Reshaping a minibinder for a Weeksellaceae HTH protein

The target is an HTH cro/C1-type domain-containing protein from Weeksellaceae: MYKWDIEELKFQIGKLIQLHRLKKNLSQFQLGNELNLSSNHVGRIERAETNPTIENLVKLCNFFEIDMLFLFTKLTDKELKKIEREIEDLQKEFKNKNKKKS

The starting design is a 76-residue minibinder: NEPTMESLVFEAEEVKDKVKDPKELKKEALKILKKAKKVIKKLKKKGASEEELQKAKDLYKHIADYLGLPGETYNN

Modelled complex:
């Protein structure tokens, strides 16, 4: 039987959105501007602090060109940990890329 | 060595993602805003356009609001 815990689903969705955002080299501020969402709202989705609306998921999936069904396909713990490591690596890479020396 | 306003936006987002203690979050937020003030001051000194300065001031306000310091505006 397939069974979701709501907190597990929110976590998975949030991390997938964060991963795809970072792959596009976008801040939450920039993504919010693209979708007419506040950066705080984007951040709350990524941190699993809110229930994203169907409308918000449509906007996100269309922008990232990902299948909405993929957001709801339960990943293994190993797959999720790999995603979290990739997010961490991208955060470090992005921080370095956006710094300039005068 | 020197951050950009855009890099400080990312830094603010990373801090909010990783720092859970409200007291520590405020401490880190003030450090970021101090860096942002320095960026804007150097832009003025280098003769940045009014459009570039306004964009930087808008990003300063955004960072302050995002980190829970809504009364912070660039006053100089």
């Amino acid at each position: 039987m397939y069974k979701w815990d709501i907190e597990e689903l929110k976590f998975q969705i949030g991390k997938l959105i964060q991963l795809h955002r970072l792959k596009k080299n976008l801040s939450q501020f920039q993504l919010g501007n693209e979708l007419n969402l506040s950066s705080n709202h984007v951040g709350r989705i990524e941190r699993a602090e809110t229930n994203p609306t169907i409308e918000n998921l449509v906007k996100l999936c269309n922008f990232f060109e990902i299948d909405m069904l993929f957001l709801f396909t339960k990943l293994t713990d190993k797959e999720l940990k790999k995603i979290e490591r990739e997010i961490e690596d991208l955060q470090k890479e992005f921080k370095n890329k956006n710094k300039k020396k005068s | 060595n020197e951050p950009t306003m855009e890099s400080l936006v990312f830094e603010a987002e990373e801090v909010k993602d990783k720092v859970k203690d409200p007291k520590e979050l405020k401490k880190e937020a003030l450090k970021i805003l101090k860096k942002a003030k320095k960026v804007i001051k150097k832009l003025k000194k280098k003769g940045a356009s009014e459009e570039e300065l306004q964009k930087a001031k808008d990003l300063y306000k955004h960072i302050a609001d995002y980190l829970g310091l809504p009364g912070e505006t660039y006053n100089n």

The binder's first helix lies against target residues Leu26 to Phe29, along with Phe94, Lys95 and Asn98. Its third helix meets the target's Gln28, Phe29, Ser39, Asn40 and Arg47, and its opening loop follows the target's lysine-rich tail. All structures and binding effects here are computed, not measured. Each mutant adds one swap to the working design, the best so far, and is compared with it.

E51K, in the third helix, leaves predicted affinity about the same. Neither side chain keeps a steady contact with the target, which may be why reversing the charge matters so little. The starting design stays.

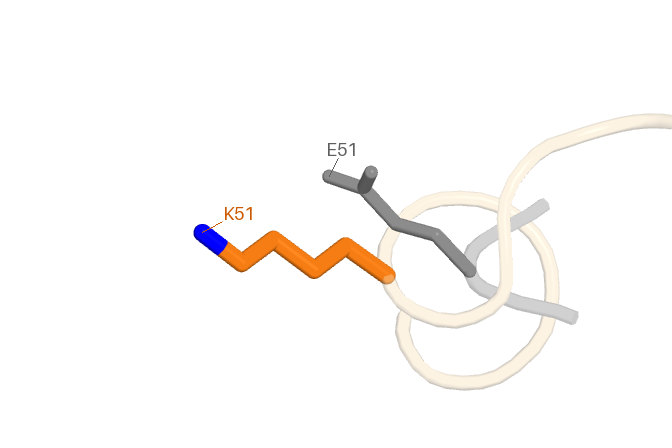
E51K, with the old side chain gray and the new one orange; target residues, otherwise blue, are too distant to be drawn. In every panel, a dashed line is a polar contact in that particular model; the text counts only contacts that most of the models share.

E14I, in the first helix, increases predicted affinity. Glutamate formed a salt bridge with target Lys95; isoleucine rests against that lysine and target Gln91, while binder Asp17 and Lys18 gain hydrogen bonds to Gln91. Long polar side chains have greasy stems, which plausibly suit a hydrophobic neighbor. This becomes the working design.

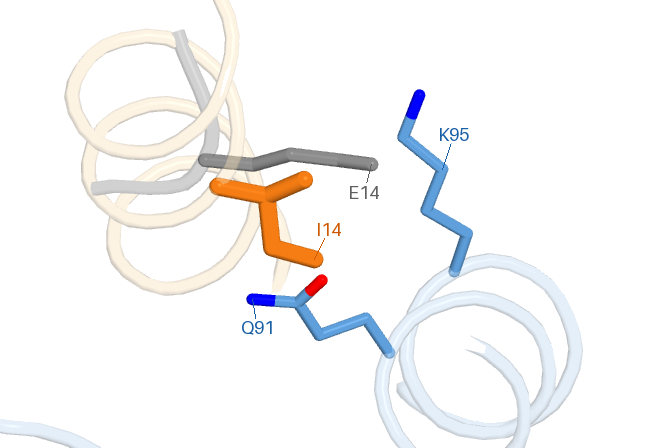
E14I beside target Gln91 and Lys95.

With H62Y, in the third helix, predicted affinity decreases. Tyrosine keeps histidine's contact with target Phe29 and hydrogen-bonds to target Ser39, but other contacts disappear, including binder Glu13's bond to the Phe29 backbone. The larger ring may unsettle the surrounding fit.

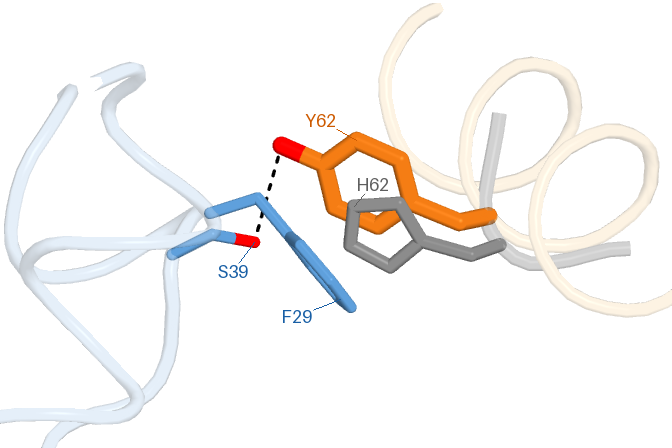
H62Y with target Phe29 and Ser39.

E6A decreases predicted affinity. Neither glutamate nor alanine at this first-helix position steadily engages the target, so the contacts leave the loss unexplained.

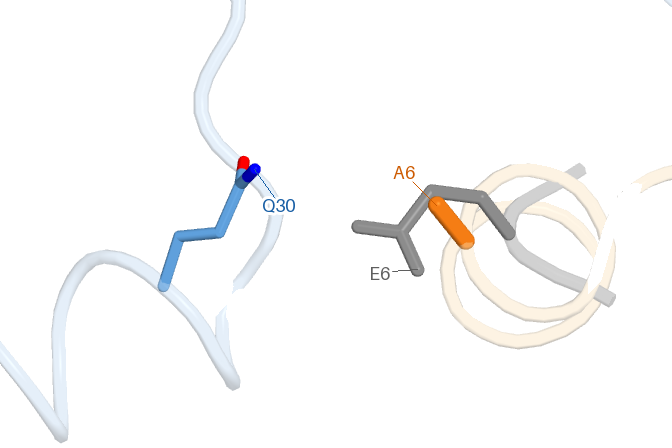
E6A near target Gln30.

H62N brings a large decrease in predicted affinity. Histidine lay against target Phe29, whereas the mutant cannot be placed reliably on the target, leaving no new contacts to interpret. The working design keeps His62.

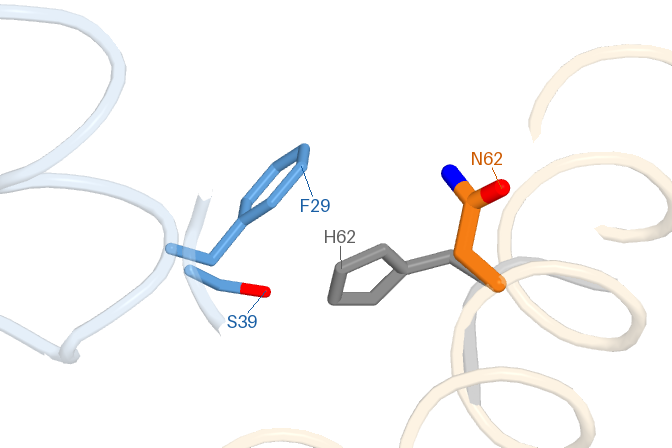
H62N laid onto the earlier design's pose, with target Phe29 and Ser39.

After Y66T, in the third helix, predicted affinity holds roughly steady. Tyrosine hydrogen-bonded to target Gln28 and Arg47 and leaned on Ser39 and Asn40; the much smaller threonine only grazes Asn40. Binder His62 gains contact with Ser39, perhaps compensating. The swap is not kept.

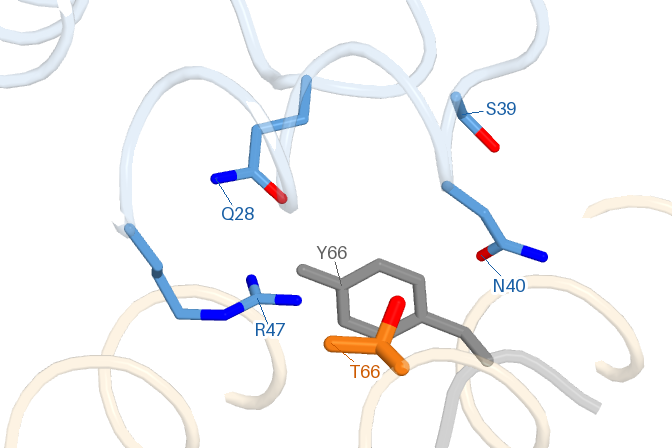
Y66T among target Gln28, Ser39, Asn40 and Arg47.

T4Y, in the opening loop, sharply decreases predicted affinity. Threonine sat against target Lys100, but tyrosine finds no lasting partner, and binder Lys16 and Lys18 lose contacts with target Arg47 and Gln91, respectively. A bulky ring may fit poorly beside the target's tail.

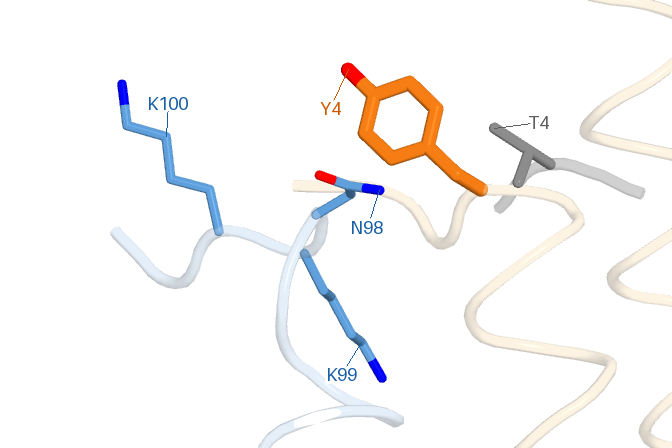
T4Y alongside target Asn98, Lys99 and Lys100.

With K16M, in the first helix, predicted affinity increases. Lysine hydrogen-bonded to target Asn40 but held its positive charge close to target Arg47. Methionine gives up that bond and stays against the arginine, suggesting that relief from repulsion outweighs the loss. The working design now carries E14I and K16M.

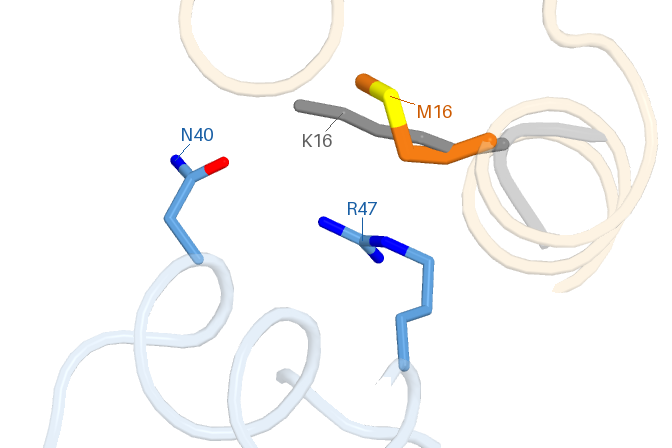
K16M with target Asn40 and Arg47.

Y66L decreases predicted affinity. Tyrosine's hydrogen bond to target Gln28 and its packing against Ser39 and Asn40 give way to glancing contacts, and binder Val9 leaves target Phe29. Since threonine was tolerated, this polar patch may prefer a hydroxyl-bearing side chain, though that mutant lacked K16M.

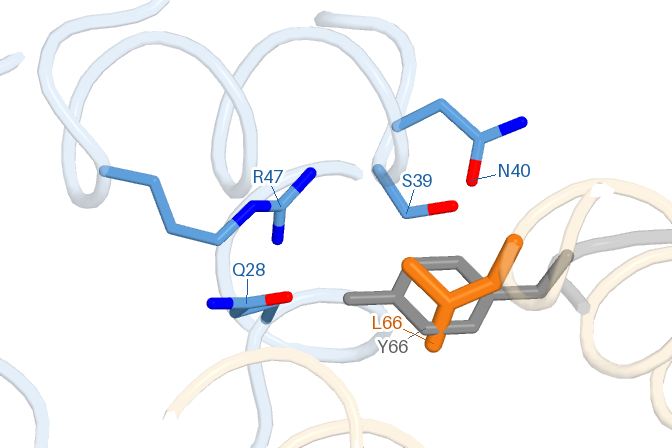
Y66L among target Gln28, Ser39, Asn40 and Arg47.

E13Y, in the first helix, produces a steep decrease in predicted affinity. Glutamate nestled against target Ser27 and Gln28 and hydrogen-bonded to the backbone of Gln28 and Phe29. The mutant has no dependable modelled position; an aromatic ring is probably a poor substitute for a carboxylate here.

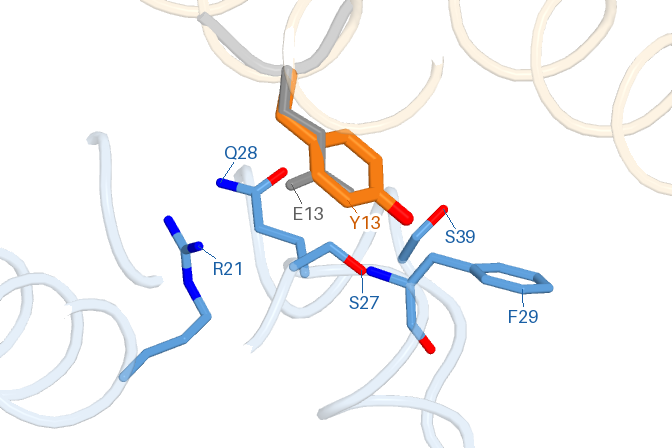
E13Y laid onto the earlier design's pose, with target Arg21, Ser27, Gln28, Phe29 and Ser39.

N1E makes little difference to predicted affinity and is set aside. At the binder's tip, asparagine brushed target Lys100 and glutamate brushes Lys99, apparently too loosely for the opposite charges to help.

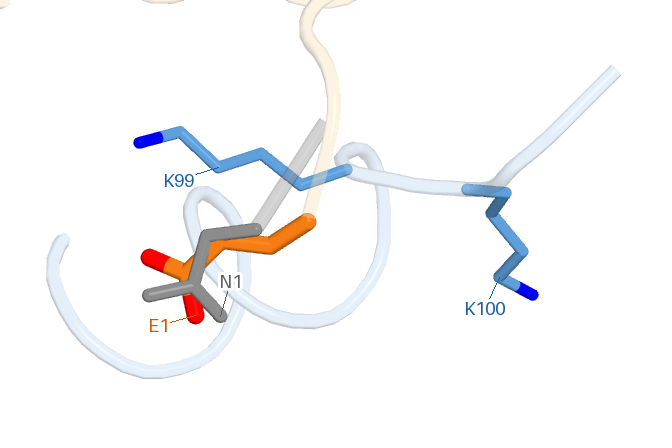
N1E near target Lys99 and Lys100.

F10W, in the first helix, increases predicted affinity. Phenylalanine touched target Ser27, Phe94 and Asn98; tryptophan keeps these and also reaches Leu22, Asn25 and Leu26. Its broader ring seems to cover this partly hydrophobic surface better, even though binder Val9 loses touch with target Phe29. Trp10 joins the working design.

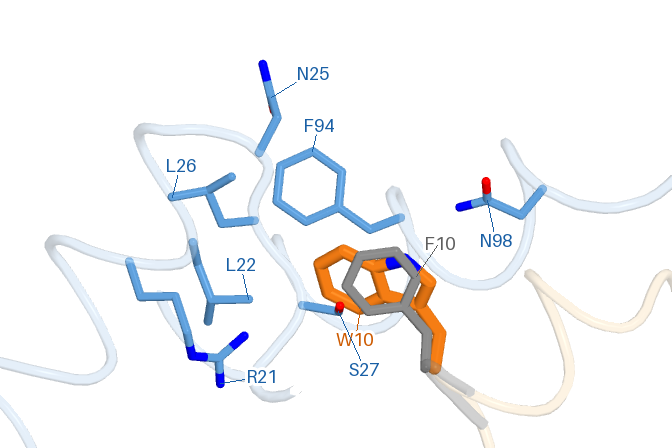
F10W with target residues including Leu22, Asn25, Leu26, Ser27, Phe94 and Asn98.

With E13M, predicted affinity decreases greatly, and no trustworthy arrangement of the complex emerges. Methionine is flexible and near glutamate's size, but lacks the oxygens that bonded to the backbone of target Gln28 and Phe29. This points to polarity, beyond size alone, as the requirement.

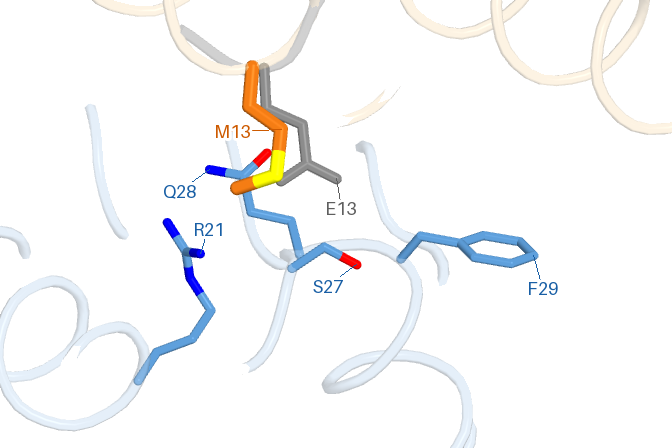
E13M laid onto the earlier design's pose, with target Arg21, Ser27, Gln28 and Phe29.

E2D, in the opening loop, decreases predicted affinity. The shorter acid keeps the backbone-to-backbone hydrogen bond with target Lys100, so local contacts offer no explanation. Farther away, binder Glu13 trades its bond to target Phe29 for a salt bridge with target Arg21, which may or may not matter.

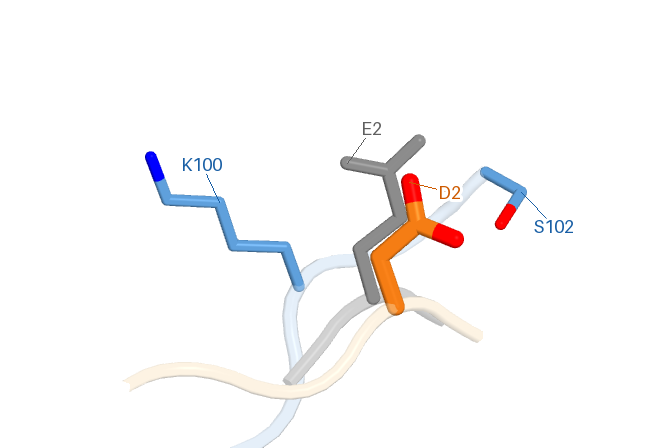
E2D beside target Lys100 and Ser102.

For E13Q, predicted affinity decreases. Glutamine still sits against target Ser27 and Gln28 and bonds to the Gln28 backbone, but loses the bond to Phe29. Binder Asp17 also loses a salt bridge to target Lys15, and binder Leu59 leaves Phe29. Partial mimicry of glutamate may explain why glutamine costs less than methionine or tyrosine.

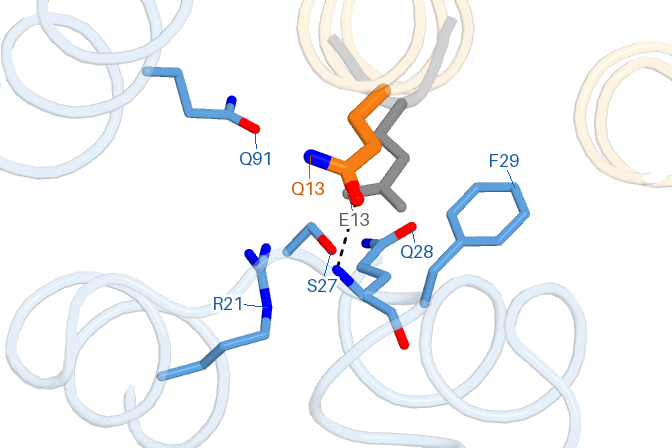
E13Q with target Arg21, Ser27, Gln28, Phe29 and Gln91.

N1G leaves predicted affinity essentially unchanged. Asparagine rested on target Lys99, while glycine only skims the tail, suggesting that this side chain contributes little. Asn1 stays.

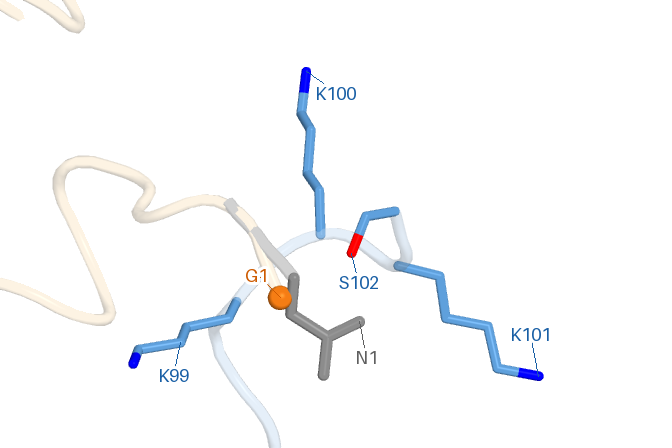
N1G near target Lys99, Lys100, Lys101 and Ser102.

E11Q, in the first helix, causes a large decrease in predicted affinity. Both side chains lie against target Lys95, but glutamine cannot offset its positive charge. Lost attraction is a plausible cause, though binder Glu13 also shifts from the target's Phe29 backbone to Arg21.

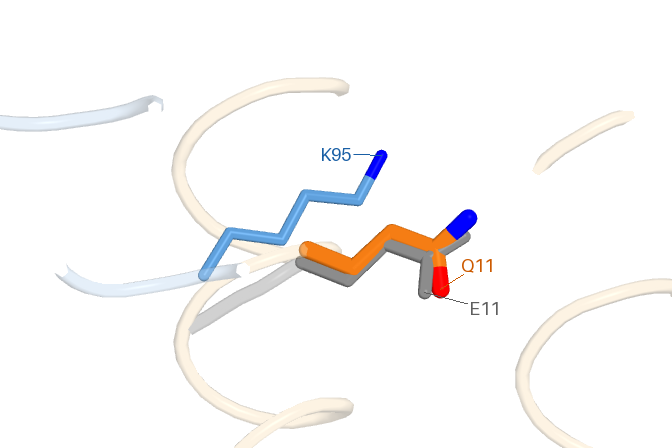
E11Q beside target Lys95.

H62N, now made alongside K16M and F10W, increases predicted affinity. Asparagine keeps histidine's contact with target Phe29 but drops its hydrogen bond to Ser39. Binder Asn1, Val9 and Trp10 gain contacts with target Lys100, Phe29 and Lys95, respectively, while binder Glu13 releases the target backbone. The intervening swaps may let the interface settle differently, though neither can be singled out. Asn62 enters the working design.

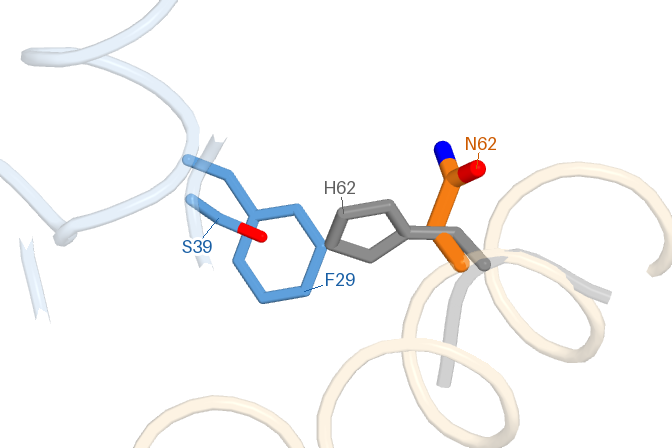
H62N with target Phe29 and Ser39.

With E2Q, predicted affinity stays about level. Glutamine loses glutamate's contact with target Ser102 but retains the backbone bond to Lys100. Set beside E2D, this hints that length matters more than charge here, although the working design has changed in between. Glu2 stays.

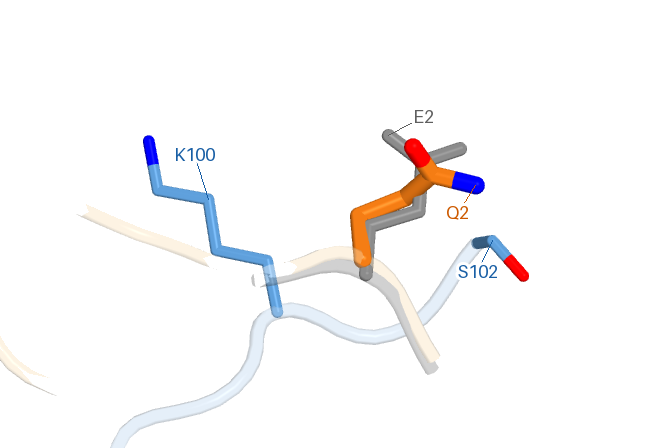
E2Q beside target Lys100 and Ser102.

The best design combines E14I, K16M, F10W and H62N, with a confidently modelled interface and predicted affinity far above the start: NEPTMESLVWEAEIVMDKVKDPKELKKEALKILKKAKKVIKKLKKKGASEEELQKAKDLYKNIADYLGLPGETYNN

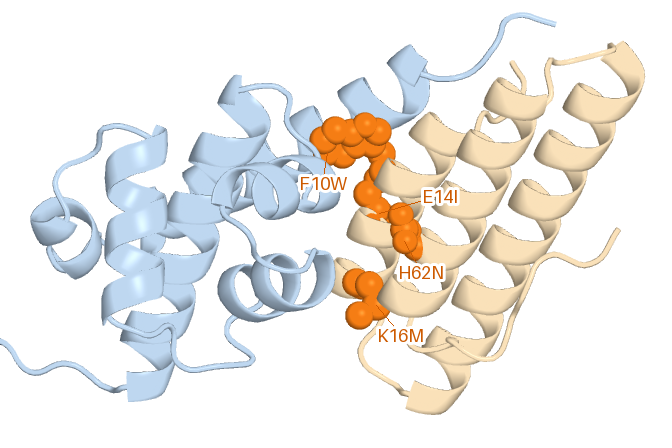
The final complex, with the target pale blue, the binder pale orange and side chains that differ from the start as orange spheres.

Against this target, the predictions favor an interface carried largely by the binder's first helix. That means a broad aromatic at position 10 against target Leu22, Leu26 and Phe94, a hydrophobic side chain at 14 along target Gln91 and Lys95, and an uncharged one such as methionine at 16 beside target Arg47. They also favor glutamate at 11, next to Lys95, and at 13, where every replacement lowers predicted affinity. Binder Glu13 ends up bonded to target Gln18, Arg21 and Gln91, so its original backbone partners appear not to be essential.

Elsewhere, the predictions favor compact threonine at binder position 4, glutamate or glutamine at 2, and tyrosine over leucine at 66, while positions 1 and 51 tolerate the swaps tried. They argue against tyrosine at 4 or 62, alanine at 6, neutralizing 11 or 13, and a positive charge next to target Arg47. Asparagine at 62, against target Phe29, is favored only in the design that already has Met16 and Trp10, so a swap is worth revisiting once the interface around it has changed.